A tryptophan on a helix of the target, a bacterial protein with a xylose isomerase-like TIM barrel domain, lies at the center of the site addressed by this 91-residue minibinder. No binding was measured; all structures and effects described here come from a predictive model.

Target sequence: MNISIASYSFHGMFNQQEIDLFGYLESLKYRYHVNGADIWNIMLASYDEEYLRKIKKHMDQKEIHLANLCVDGAHVWEQEPELREKNYQHALTNLRAAEVLEAQTVRIDMGGHDLDMSDEQFEYTVKRYKEYAHRAEEGGYRVGPENHWGTSRVPENIKKLVEAVDSPAFGILLHLENWDVDKENGDRLCAQYAFHTHFAAWVLPRYEEKINHLIDAGYKGHFSVEHHSGKNEYVEAEWQLANIRRILTHLTNKAN

Starting binder: MSDLDEILGEDYSGDELEEVEEELLEELDEILERFAPKVDRYVELTEELIRTGEVDEDESDEIYEESLPVDEEVADLNEKIDRVQEARRRR

Modelled complex:
Amino acid sequence: MNISIASYSFHGMFNQQEIDLFGYLESLKYRYHVNGADIWNIMLASYDEEYLRKIKKHMDQKEIHLANLCVDGAHVWEQEPELREKNYQHALTNLRAAEVLEAQTVRIDMGGHDLDMSDEQFEYTVKRYKEYAHRAEEGGYRVGPENHWGTSRVPENIKKLVEAVDSPAFGILLHLENWDVDKENGDRLCAQYAFHTHFAAWVLPRYEEKINHLIDAGYKGHFSVEHHSGKNEYVEAEWQLANIRRILTHLTNKAN
Amino acid sequence: MSDLDEILGEDYSGDELEEVEEELLEELDEILERFAPKVDRYVELTEELIRTGEVDEDESDEIYEESLPVDEEVADLNEKIDRVQEARRRR
């Protein structure tokens, strides 16, 4: 079963210096028995190759693979061209990190705060994601935005972007129910584009419905727990995980 | 769920939103403390199912049924907390 826990789920403990990335990997192995990591790039202490290979070695020793590198700070579109260039360089740094860590997917936010994209915004965004997707294709991983902030929370914008980028390496991290437009149908409409998913605590009552919809759409990625409040993180992540596991295990048993 | 829109429809300051967040977190803490033994047992049953392919289905089903209204309440509080935390970051 393809299950992961986003390291962002422990951002409260991380911000209080109670856990670091190594502690998160320990928790995956020994507390949760989950072999899929989903790393929030802010928890990386460095982008030096020596540090990254230390993380990779630690993951290999625990039989943990990197399902997703979740990249903050690299919005493709910014109104200021200098910020676009800074974010582009940060994206390249994180793509290299993903390649060293052997990430299966990389989330890089598309940027933009409006529900609509200008022609300039769209053309720039498509051009940059074509570049990232080409690199991802050569590296054997997938890359793309999440329905996360602003422009990306509109299903039609995701559809337009995926069609224009036109690459088997391009897709989305689907953050369930995180839509500003067509909240009732957004997950179903965009499931076909998903290479990774995040399951938030507020979706709990609908996890089974969402998992069934994803499977019916042919989804082959991870079902990743993401907890947000910064409080009670171990217990709440554990509850979210238990629900996903029971559902997936039940479906697997029925197939056999 | 109706109260979330009213809270965020007000022009609350960052300090006022911090107090709202603290109240929501306290409410969530009380629920989790009460339900923690059931969460622990549910996790044990789920791990047993994964390890062996078998589980006490009656106990598992009973805990699942008991958890449904708790899942709604936990989900509602987490959604409110998330929106309040986001509003605070903007203020």

That tryptophan is target W239, which meets F35 and V39 on binder helix 2 and S67 and D71 on helix 3. Helix 2 also runs past target N232, E236 and R246, while helix 3 crosses W202, L204 and P205. Each variant is made from, and compared with, the best design so far, called the template.

## Variant 1: L32N

L32N is predicted to underperform the template. Leucine on helix 2 rests against target N232 and E236. Asparagine trades that packing for a hydrogen bond to E236, while binder N78 loses its own bond to E236. The new polar contact apparently does not repay these losses.

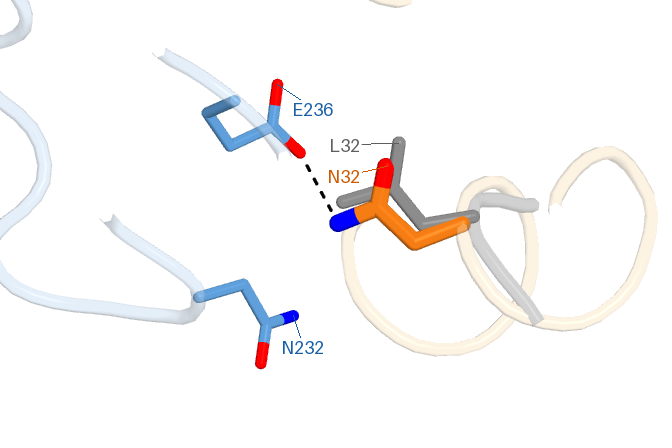
L32N beside target N232 and E236, with the old side chain in gray, the new one in orange and target residues in blue. Only one of the repeated predictions is pictured each time, with dashes for its possible hydrogen bonds; the text counts only contacts that most of the models share.

## Variant 2: A75G

For A75G, the predicted result is far worse. The alanine methyl on helix 3 sits against target W202 and P205, whereas glycine only grazes them and A201. Lost packing and glycine's weak helix propensity may both contribute in this template.

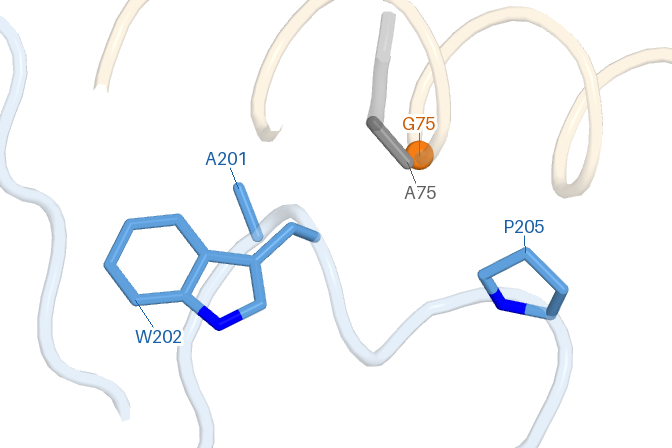
A75G with target A201, W202 and P205.

## Variant 3: D71N

With D71N, the binder is expected to bind better. Aspartate on helix 3 packs against target W239 and hydrogen-bonds to it. Asparagine keeps that bond, adds one to N243 and packs against L204; elsewhere, binder D61 gains a salt bridge to target R246. A neutral amide can both donate and accept hydrogen bonds, and probably tolerates these partly nonpolar surroundings better than a carboxylate. D71N enters the template.

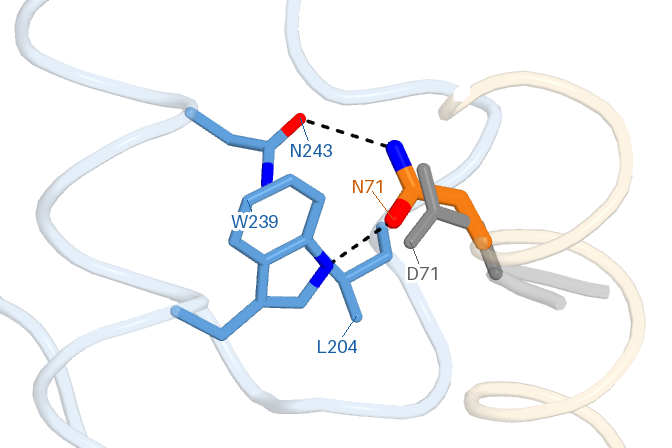
D71N with target L204, W239 and N243.

## Variant 4: E47H and N71Y

Modeling suggests that E47H with N71Y costs much of the affinity. In the template, E47 on helix 2 lies against target H33, and N71 engages L204, W239 and N243. The variant has no reliably predicted binding arrangement, so its contacts are unknown. Tyrosine may be too large for position 71, but the changes are not separated.

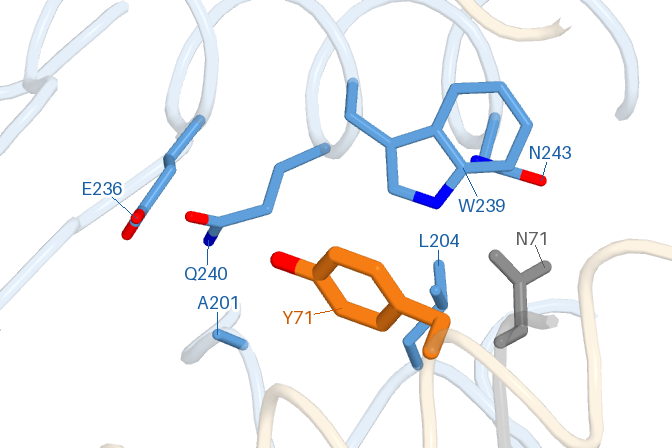
N71Y with target A201, L204, E236, W239, Q240 and N243.

## Variant 5: A75K

A75K falls far below the template in predicted binding. The model cannot place this binder on the target with confidence. A long, charged lysine plausibly fits poorly where alanine nestles against target W202 and P205.

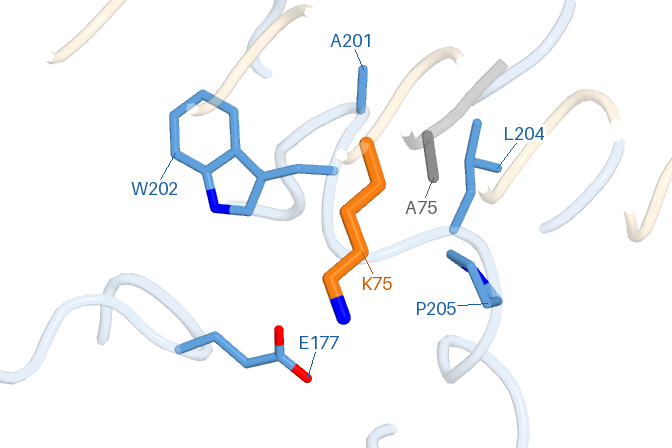
A75K with target E177, A201, W202, L204 and P205.

## Variant 6: L32V

For L32V, the model indicates essentially no difference. Valine retains leucine's packing on target E236 and adds V235. Binder I81 gains contact with target S229, while binder Y64 loses a hydrogen bond to E208. Together with L32N, this suggests that nonpolar character matters more here than exact size. The template keeps leucine.

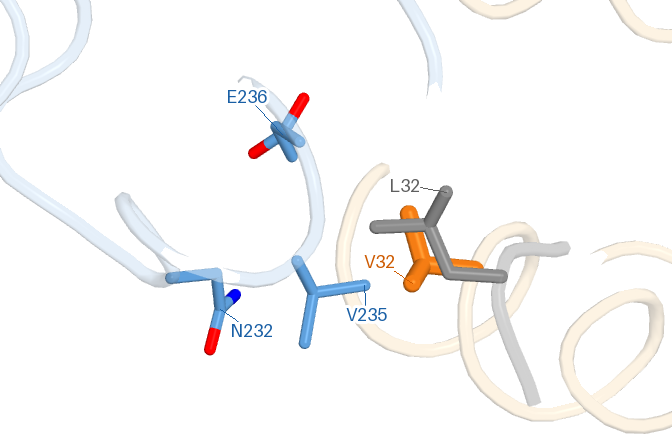
L32V with target N232, V235 and E236.

## Variant 7: L49A and A75V

With L49A and A75V, the binder is expected to bind worse. Shortening L49 on helix 2 nearly removes its contact with target T249, and valine at 75 meets A201 and W202 instead of W202 and P205. The binder shifts, gaining some packing but losing hydrogen bonds from its D29, Y64 and N71 to target N232, E208 and W239, respectively. Either change could be responsible.

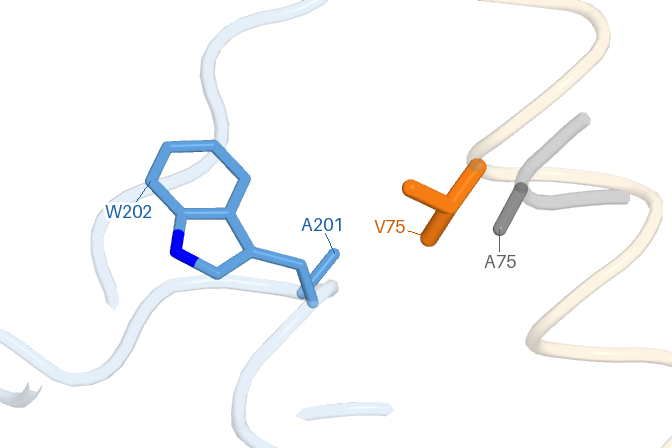
A75V with target A201 and W202, the old binder superimposed on the new pose.

## Variant 8: I81L and D82Y

Modeling suggests that affinity is retained after I81L and D82Y, both on helix 3. Position 81 only brushes target S229 with either side chain. Tyrosine at 82 keeps aspartate's contact with W202 and also reaches H228, but the added aromatic surface brings no evident benefit in this pairing. Neither change is kept.

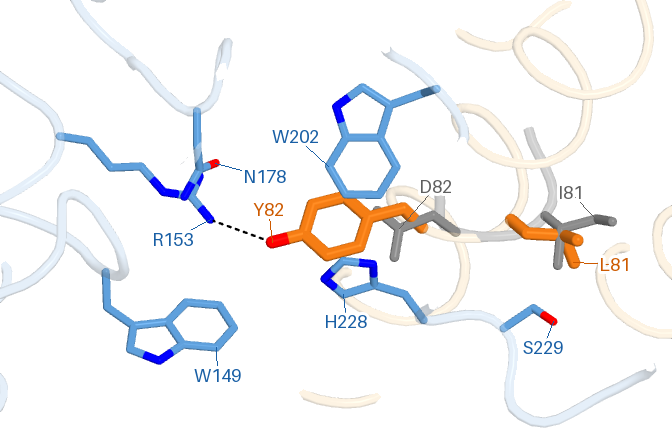
D82Y and I81L with target W149, R153, N178, W202, H228 and S229.

## Variant 9: D82K

D82K roughly matches the template in predicted binding. Lysine lies against target W202 just as aspartate does. Tolerance of a charge reversal suggests that this contact depends little on side-chain charge. D82 stays.

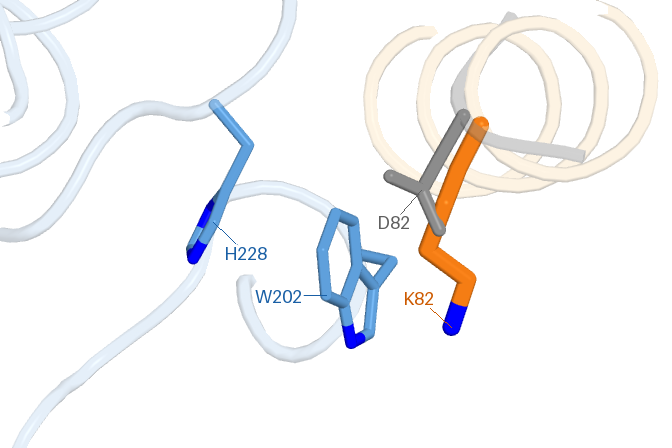
D82K with target W202 and H228.

## Variant 10: N71E

For N71E, the computed outcome is far worse. Glutamate packs against target W239 but loses asparagine's hydrogen bonds to W239 and N243 and its contact with L204. Binder V74 also leaves L204, and gains elsewhere, including a salt bridge from binder E86 to target R153, do not compensate. The extra length and negative charge both appear ill suited to this position.

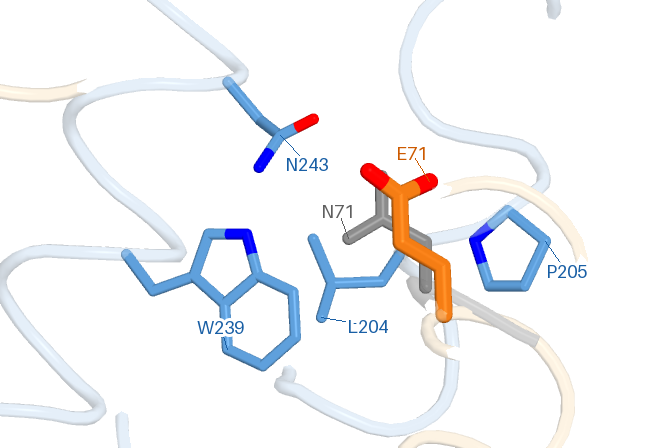
N71E with target L204, P205, W239 and N243.

## Variant 11: V39M and Y64W

With V39M and Y64W, the binder is expected to bind better. Methionine on helix 2 packs against target W239, as valine does. On helix 3, tryptophan gives up tyrosine's hydrogen bond to E208 but lies against N243 as well as R246. The broader ring and the flexible methionine may each fit the surface more closely, although their contributions are not isolated. Both enter the template.

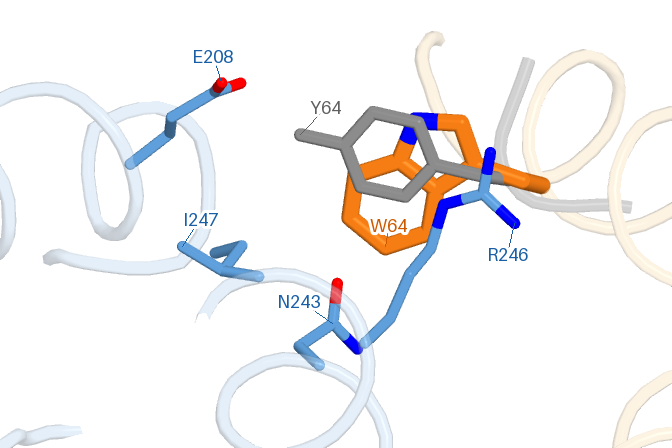
Y64W with target E208, N243, R246 and I247.

## Variant 12: Q85R

Modeling suggests that Q85R lowers affinity. Glutamine on helix 3 packs against target S229 and hydrogen-bonds to its backbone. Arginine keeps these interactions and adds a bond to the H228 backbone, so the contacts do not explain the decline.

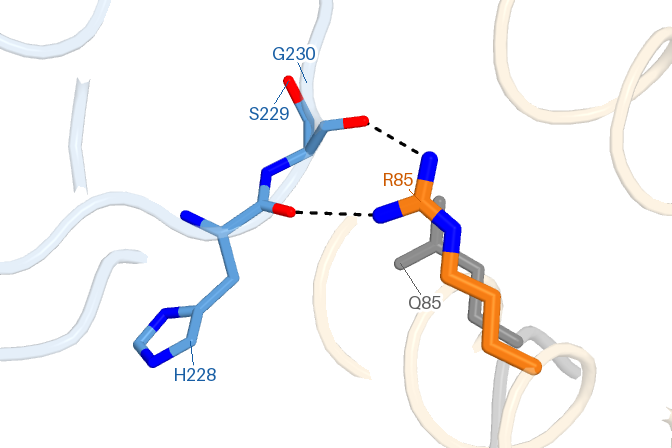
Q85R with target H228, S229 and G230.

## Variant 13: W64Y and N71D

The paired reversion W64Y and N71D is predicted to underperform the template. Tyrosine makes only marginal contact with target E208 and N243, losing tryptophan's packing on N243 and R246. Aspartate still meets L204 and bonds to W239, but not to N243. The result is consistent with a benefit from engaging N243, without apportioning it between the positions.

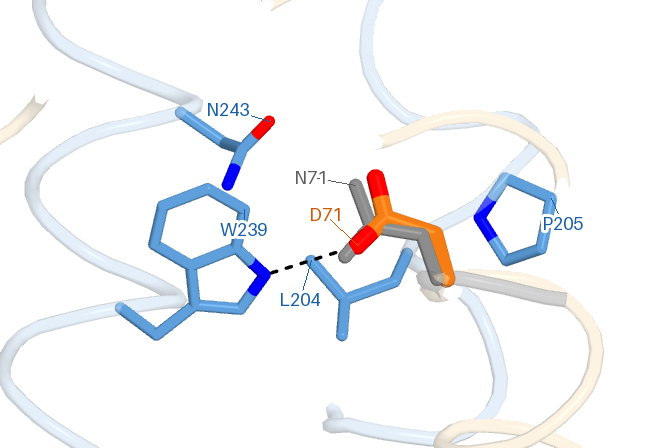
N71D with target L204, P205, W239 and N243.

## Variant 14: A75G

For A75G in the current template, the predicted result is essentially unchanged. Glycine again gives up packing on target W202 and P205, only skimming A201 and W202. Local contacts do not explain the contrast with variant 2. The changes since adopted at 39, 64 and 71 may make the interface less dependent on this methyl group. Alanine is retained.

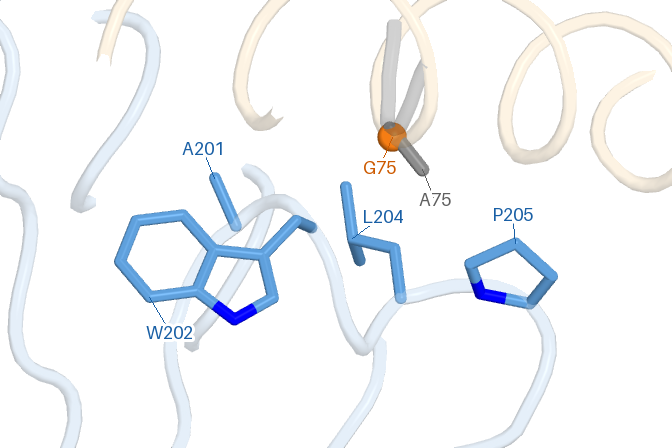
A75G with target A201, W202, L204 and P205.

## Variant 15: F35Y and M39Y

With F35Y and M39Y, the binder is expected to bind worse. Both positions still pack against target W239, and Y39 adds contact with E238 and a hydrogen bond to the W239 backbone. Binder Y42, however, loses its contact with W239. The tyrosines may crowd this part of helix 2, though neither is tested alone.

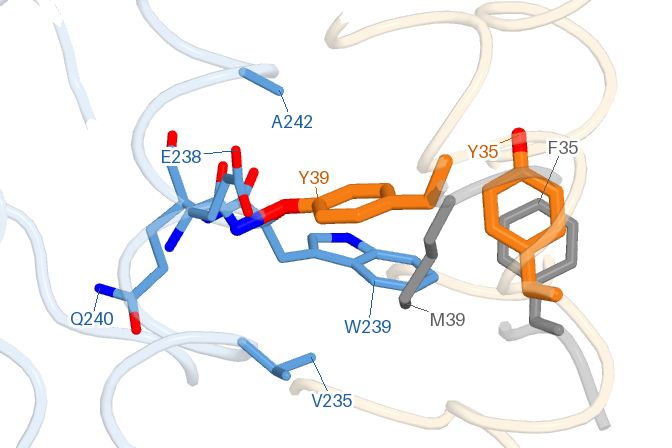
M39Y and F35Y with target V235, E238, W239, Q240 and A242.

## Variant 16: E47T

Modeling suggests that E47T leaves affinity about the same. In this template, glutamate only grazes target R31 and H33, and threonine only H33. The position appears peripheral, and the change is not kept.

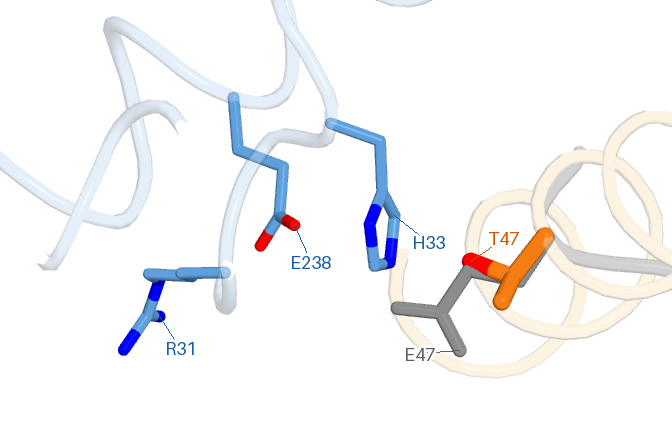
E47T with target R31, H33 and E238.

## Final design and target preferences

The best design is variant 11, which carries V39M, Y64W and D71N. Its interface is modeled with confidence, and its predicted binding is far better than that of the starting binder.

Final binder: MSDLDEILGEDYSGDELEEVEEELLEELDEILERFAPKMDRYVELTEELIRTGEVDEDESDEIWEESLPVNEEVADLNEKIDRVQEARRRR

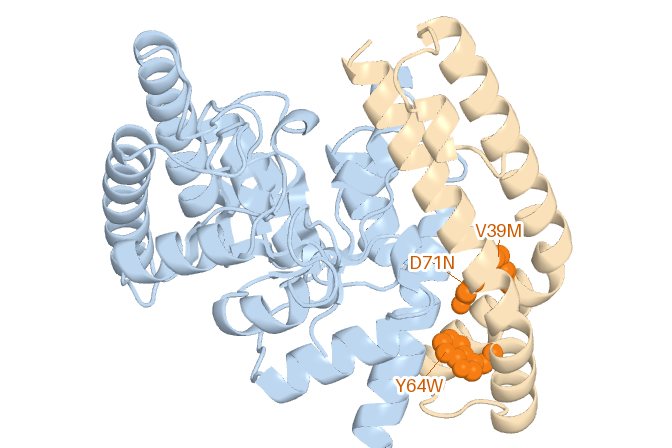
The final complex, with the target in pale blue, the binder in pale orange and side chains that differ from the start as orange spheres.

The predictions favor a binder that surrounds target W239 with F35, M39, Y42 and S67, and places a compact, neutral amide at 71 to hydrogen-bond with W239 and N243. They favor tryptophan at 64, against target N243 and R246, in combination with methionine at 39. Position 32 prefers a nonpolar residue, leucine or valine, beside target E236, and position 75 is best kept small against W202 and P205, with alanine more dependable than glycine.

Polar contacts complete the modeled interface: binder D29 with target N232, S60 and D61 with R246, N78 with E236, E79 with K183, and Q85 with the S229 backbone. Of these positions, only 85 is varied. Positions 47, 81 and 82 appear more permissive.

The predictions disfavor acidic residues at 71, lysine at 75, asparagine at 32 and arginine at 85. They also disfavor the pairs E47H with N71Y, L49A with A75V, and F35Y with M39Y. An added hydrogen bond does not by itself improve predicted binding, particularly when it comes at the expense of existing packing.